The starting design is a 121-residue nanobody against a response regulator transcription factor from Gammaproteobacteria. It sits on a largely helical patch, with CDR3 reaching along a neighbouring strand.

Target: MNRILVVEDDPEISEPLLRLLEANNFQVLHCFSGEQVFPAIAQFKPSLILLDIVLPVIDGLQICQDVRLNSDIPIIIMSAKASYSDRLDGFKMGADDFVCKPFSMSELVLRINSVMKRSKSRIS

Starting nanobody: QVQLQESGGGLVQAGGSLRLSCAASRSISDIEGINWYRQPPGMQRELVATILRSGTTKYADSVKGRFTISRDRARNTVYLQMNSLKPEDTGVYYCNANLPNPRRRGLDSYWGQGTQVTVSS

The predicted pose of the binder on its target:
């Protein structure tokens, strides 16, 4: 079973996203703030992290870097900031993909599956 | 719910040591992770150290080898031993606890009020 950790503080985004992922047979855990991420990883052991970089308290790019230094769990960044430099910063911090808001839910599921497939090929 | 109370901050000269304490209002055995964060003057809050329920610890690169996070389950307290302090360690240090919330498929996050650490040269 594929477990998705969703890190998103805006309930208008997170609530429908969690429902969509569950409808696509993913198990989900939700964090609304970056300080929850490492405890959530330990508890939930996710197969992939969906990470909004604009979060309260703690910089999402810093979270991305910290996760990558300690694991190879795939990370997809979700961001309303879509500039070349924003995407470059995300990949520099170790993200596996970057999705601009607003995004279609169909697109997101395809990107999740693609990233997980690439991750398994490289690591397993 | 948990209330967190930090103590042990203060003024210290470079090269000195401080021990911060974070007392929790309930058993820390139920907490998924306890973090120390710091906020340097004019900067964003940054992770310093983590202790997970398993006992696994993690540290920011800037403090590795100098800081040690530990816990005392009997006293429901988490400690941050800070050795070889530098002026760049100056900031407000916050304790943070994360508890499961099964109603929401997530975690709840609780913060202390912070304790000031000032390292003079």
């Amino acid at each position: 079973m594929n477990r998705i950790l969703v890190v998103e503080d805006d309930p208008e985004i997170s609530e429908p996203l969690l429902r969509l992922l569950e409808a696509n047979n993913f198990q989900v855990l939700h964090c609304f703030s970056g300080e929850q991420v490492f405890p959530a990883i330990a508890q939930f052991k996710p197969s992939l992290i969906l990470l909004d970089i604009v979060l309260p308290v703690i910089d999402g790019l810093q979270i991305c870097q910290d996760v990558r230094l300690n694991s190879d769990i795939p990370i997809i960044i979700m961001s309303a900031k879509a500039s070349y430099s924003d995407r470059l910063d995300g990949f520099k911090m170790g993200a596996d993909d970057f999705v601009c808001k607003p995004f279609s839910m169909s697109e997101l599921v395809l990107r999740i599956n693609s990233v997980m497939k690439r991750s398994k090929s490289r690591i397993s | 719910q948990v209330q967190l109370q930090e103590s042990g901050g203060g003024l210290v000269q470079a090269g000195g040591s401080l021990r911060l304490s974070c007392a929790a209002s309930r058993s820390i055995s139920d907490i998924e992770g306890i973090n120390w964060y710091r906020q340097p003057p004019g900067m964003q809050r940054e992770l310093v150290a983590t202790i997970l329920r398993s006992g696994t610890t993690k540290y920011a690169d800037s403090v590795k080898g100098r800081f040690t996070i530990s816990r005392d389950r009997a006293r429901n307290t988490v400690y941050l031993q800070m050795n070889s302090l530098k002026p760049e360690d100056t900031g407000v240090y916050y304790c943070n606890a994360n508890l499961p919330n099964p109603r929401r498929r997530g975690l709840d996050s609780y913060w202390g009020q912070g304790t000031q650490v000032t390292v003079s040269s």

Numbering is sequential along each chain, not an antibody scheme. CDR3 covers target Q36, P39 and A40 and extends to E22 and H30. CDR1 meets target E35 and Q43, CDR2 meets F38 and A42, and the framework also leans on the target around E35. All structures and outcomes here are computed predictions, untested at the bench. Each mutant is compared with the reference, meaning the best design so far.

## Mutant 1: positions 52 and 104

The binder with L to D at position 52 and R to D at position 104 is predicted to be a far weaker hit than the reference. L52 rests against target A42, and R104 against target F32, whereas the mutant finds no reliable placement. Carboxylates probably suit these nonpolar partners poorly, though neither mutation can be singled out.

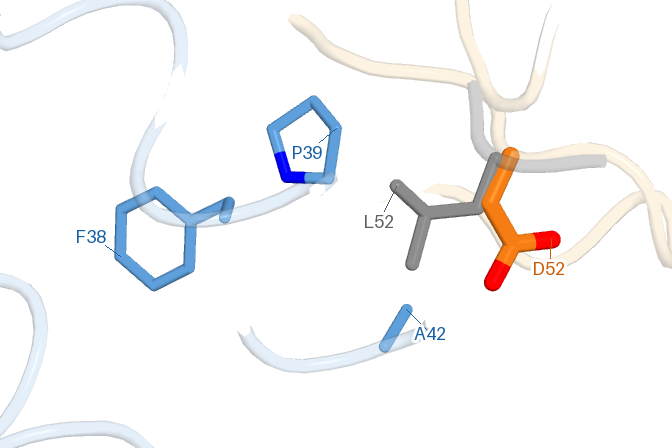
L to D at position 52, overlaid on the reference pose, with the old side chain gray, the new one orange and target F38, P39 and A42 blue. Each close-up shows one of several predicted models, with close polar atoms joined by dashes; a bond that most other predictions lack is treated as absent in the text.

## Mutant 2: position 35

The predicted effect of N to V at position 35 on binding is detrimental. Binder N35 hydrogen-bonds to the backbone of target E35. Valine's side chain cannot do that, which may be why the pose becomes uncertain.

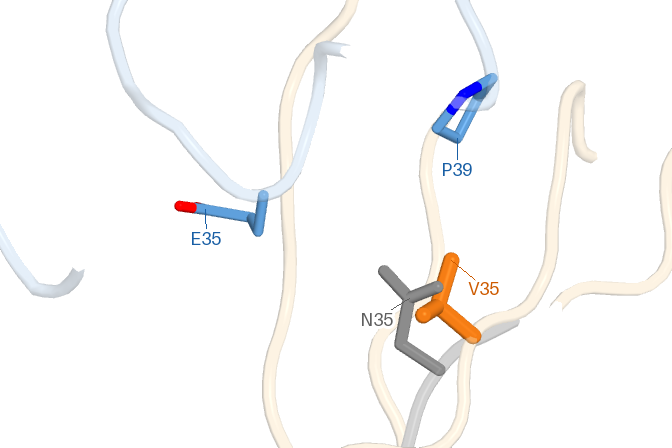
N to V at position 35, beside target E35 and P39.

## Mutant 3: position 107

L to N at position 107 is flagged in the prediction as probably much looser than the reference. L107 lies against target Q36, P39 and A40, and its backbone hydrogen-bonds to Q36. No convincing pose emerges with asparagine, suggesting that this patch needs a nonpolar side chain.

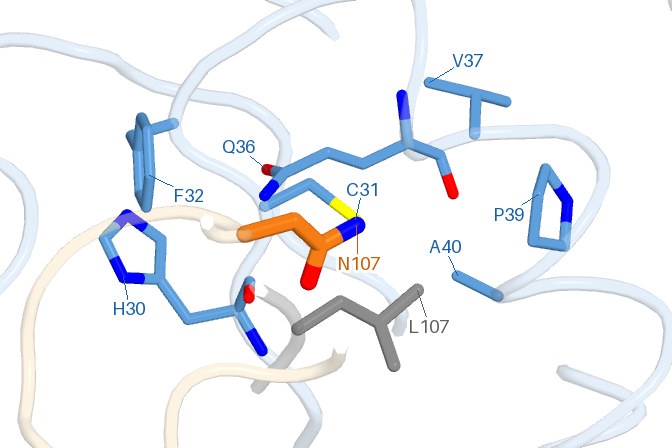
L to N at position 107, overlaid on the reference pose near target Q36, P39 and A40.

## Mutant 4: positions 33, 104 and 107

With G to N at position 33, R to T at position 104 and L to G at position 107, the modelled binder is likely looser than the reference. G33 only grazes target P39, while R104 and L107 supply packing. The mutant has no dependable pose. Losing leucine's bulk is plausibly involved, but the three effects cannot be separated.

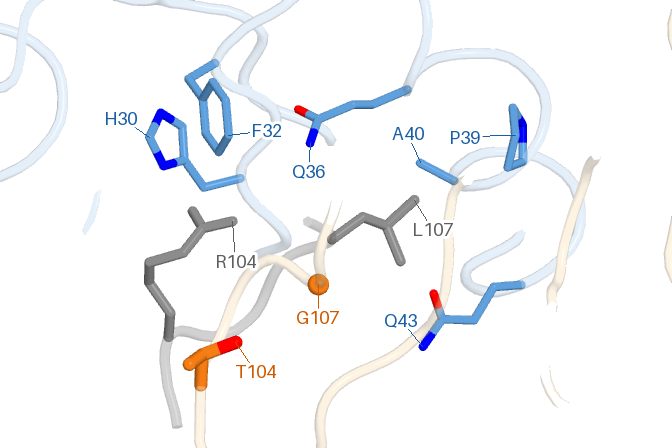
L to G at position 107 and R to T at position 104, overlaid on the reference pose near target F32, Q36, P39 and A40.

## Mutant 5: positions 98 and 107

The binder with N to L at position 98 and L to Q at position 107 is expected to be much weaker than the reference. N98 hydrogen-bonds to the backbone of target E35 and touches Q36 and P39. The mutant, which cannot be placed reliably, removes that amide and makes position 107 polar; either could hurt.

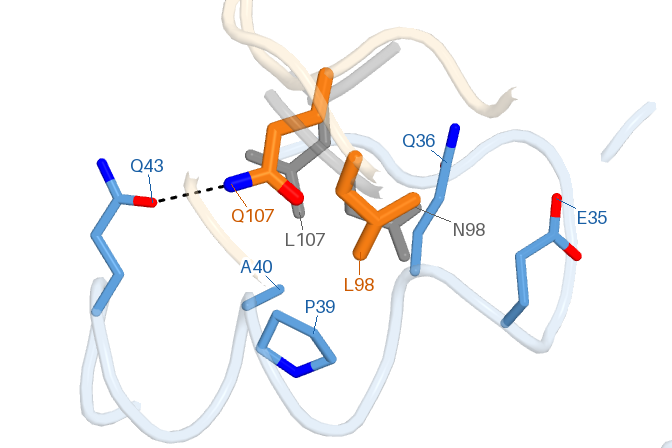
L to Q at position 107 and N to L at position 98, with target E35, Q36, P39 and A40.

## Mutant 6: positions 32, 98 and 104

The computed effect of E to Q at position 32, N to M at position 98 and R to G at position 104 is strongly detrimental. In the reference, these positions touch target Q43, P39 and F32 respectively; afterwards the pose is unresolved. Glycine might cost packing and loosen CDR3, but it is not tested alone.

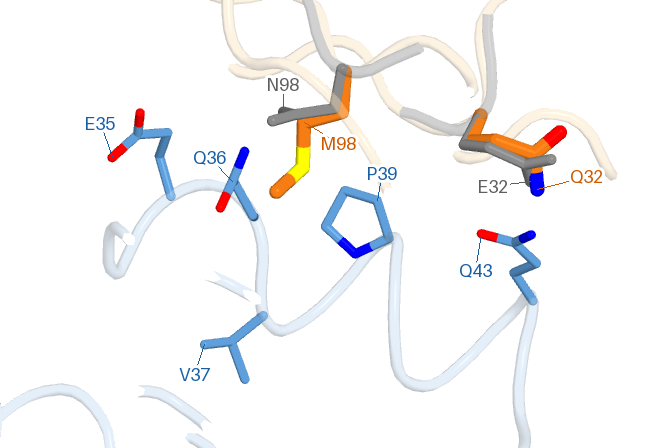
N to M at position 98 and E to Q at position 32, overlaid on the reference pose near target E35, P39 and Q43.

## Mutant 7: positions 58 and 100

K to R at position 58 with P to Y at position 100 is predicted as probably tighter than the reference. R58 keeps lysine's contact with target F38. Where proline only brushes target Q43, Y100 lies against both L29 and Q43, and binder L107 gains a backbone hydrogen bond with target H30. The aromatic ring plausibly fills spare room, though arginine may contribute too. Both mutations carry forward.

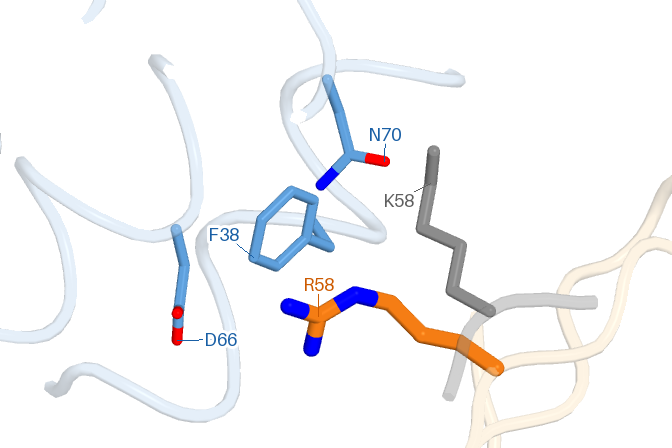
K to R at position 58, with target F38, D66 and N70.

## Mutant 8: position 106

With G to V at position 106, the modelled binder is likely far looser than the reference. G106 skims target L29 and H30, and valine leaves no trustworthy pose. A branched side chain may be hard to accommodate in this particular loop arrangement.

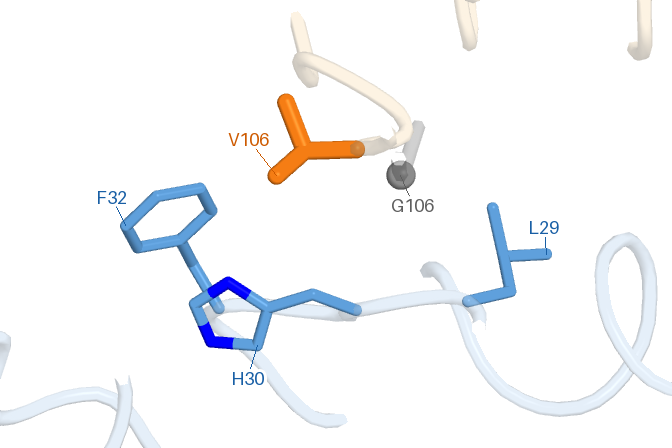
G to V at position 106, near target L29, H30 and F32.

## Mutant 9: positions 32, 98 and 106

The binder with E to T at position 32, N to M at position 98 and G to V at position 106 is a stronger predicted hit than the reference. T32 keeps the contact with target Q43, adds a hydrogen bond to it and reaches P39. M98 retains target P39 but gives up Q36, and V106 meets target F32. The pose shifts: binder R105 gains target V28, binder N35 loses its bond to target E35, and binder Y37 leaves target E35 and I58.

V106 and M98 both appear in earlier losing mutants, so their fit probably depends on their neighbours and the shifted pose. All three mutations carry forward.

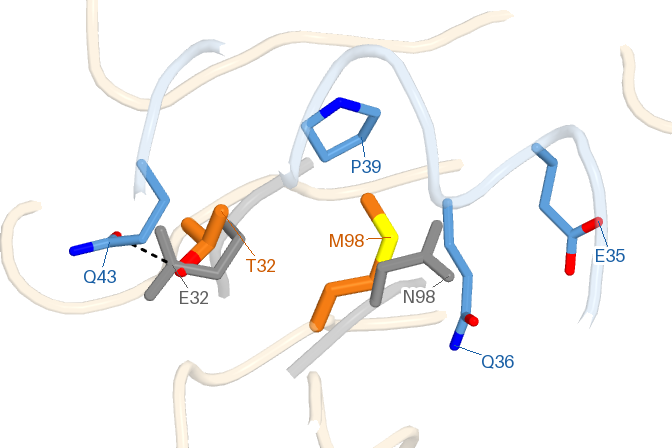
E to T at position 32 and N to M at position 98, with target E35, Q36, P39 and Q43.

## Mutant 10: position 58

The effect of R to N at position 58 on modelled binding is detrimental. In this reference, R58 lies against target F38 and forms a salt bridge with target D66. Asparagine holds no lasting contact, presumably because it is shorter and uncharged.

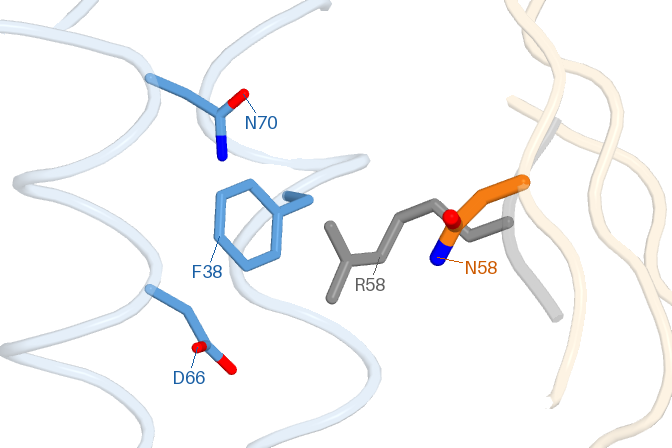
R to N at position 58, with target F38, D66 and N70.

## Mutant 11: position 100

The prediction flags Y to R at position 100 as probably far looser than the reference. Tyrosine's packing against target L29 and Q43 gives way to an uncertain pose. A flexible, charged chain seems a poor substitute for a ring beside leucine.

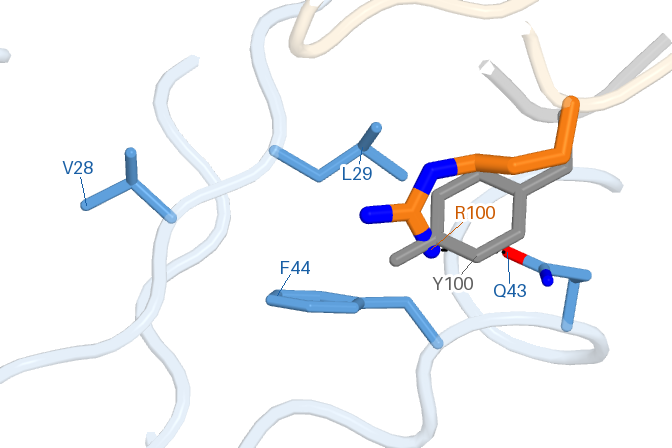
Y to R at position 100, with target V28, L29, Q43 and F44.

## Mutant 12: position 31

With I to L at position 31, the modelled binder is likely tighter than the reference. Neither residue consistently touches the target, so the contacts do not explain the gain. L31 carries forward.

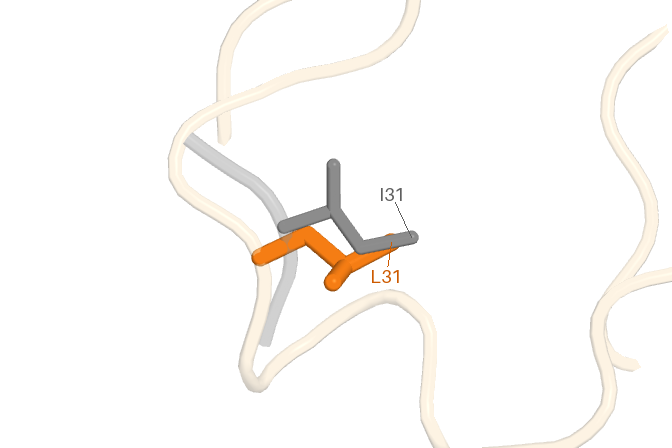
I to L at position 31, with no target residue close enough to draw.

## Mutant 13: position 105

The binder with R to T at position 105 is predicted to be far weaker than the reference. R105 forms a salt bridge with target E22, rests on V28 and pairs backbone to backbone with H30. The mutant has no clear placement. Threonine could in principle keep the backbone bond, so lost reach and charge are the likelier causes.

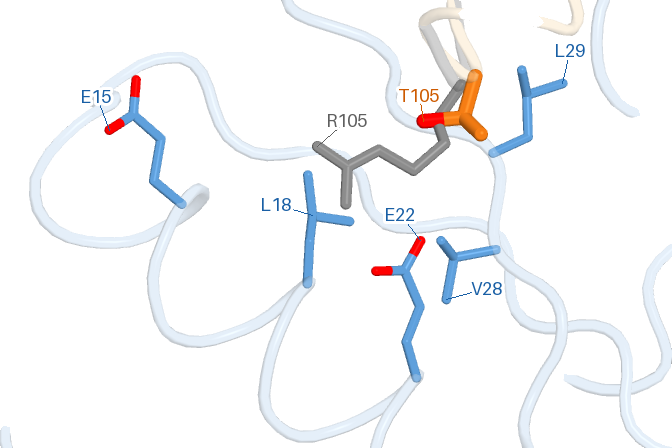
R to T at position 105, with target L18, E22 and V28.

## Mutant 14: positions 53 and 98

The computed effect of R to S at position 53 and M to S at position 98 is strongly detrimental. R53 hydrogen-bonds to target Q43, and M98 covers target P39. The serines yield no credible pose and may be too short for either job, though their shares are unknown.

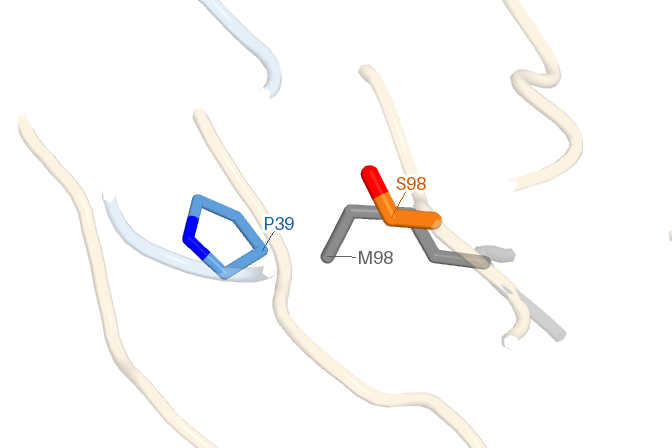
M to S at position 98, beside target P39.

## Mutant 15: positions 52 and 53

L to Y at position 52 with R to T at position 53 is predicted as probably much looser than the reference. Y52 keeps leucine's contact with target P39 and adds F38, while T53 loses the bond to target Q43 and only grazes A42. As the pose shifts, binder M98 gains target E35, Q36 and a backbone hydrogen bond to Q43, but binder R58 leaves target F38. The new contacts apparently do not repay what the arginines lose.

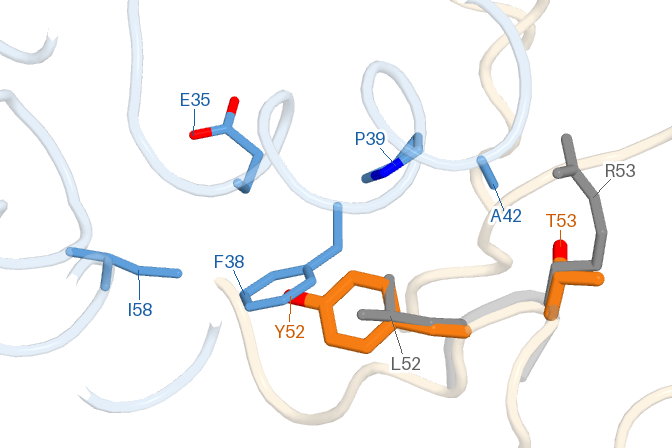
L to Y at position 52 and R to T at position 53, with the old binder overlaid on the new pose near target F38, P39 and A42.

## The final design

Mutant 12 is the best overall, predicted to be far better than the start and with a confidently modelled interface. It carries L31, T32, R58, M98, Y100 and V106.

Final nanobody: QVQLQESGGGLVQAGGSLRLSCAASRSISDLTGINWYRQPPGMQRELVATILRSGTTRYADSVKGRFTISRDRARNTVYLQMNSLKPEDTGVYYCNAMLYNPRRRVLDSYWGQGTQVTVSS

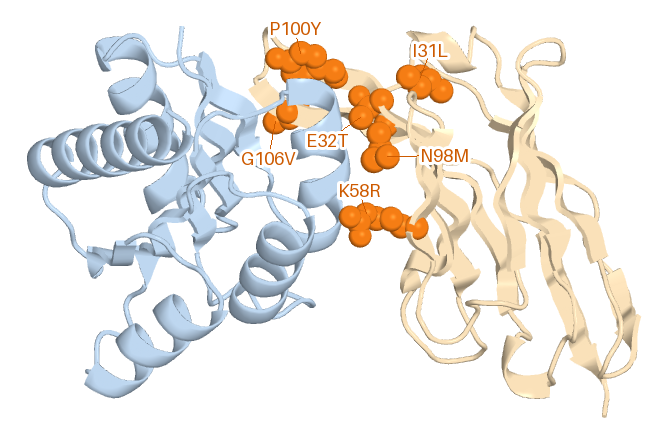
The final complex, with the target pale blue, the binder pale orange and side chains that differ from the start as orange spheres.

The predictions favor nonpolar cover over target P39 from binder L52, M98 and L107, with hydrogen bonds to target Q43 from binder T32 and R53. They also favor an aromatic at position 100 against target L29, and long, positive side chains at 105 for target E22 and V28 and at 58 for target F38. Binder L31 helps without steady contact, while V106 suits target F32 only in combination, here with T32 and M98.

Avoid polar residues or glycine at binder position 107, arginine at 100, and shortening R58 or R105. Shortening R53 or replacing R104 also looks risky, although that evidence comes only from combined mutations.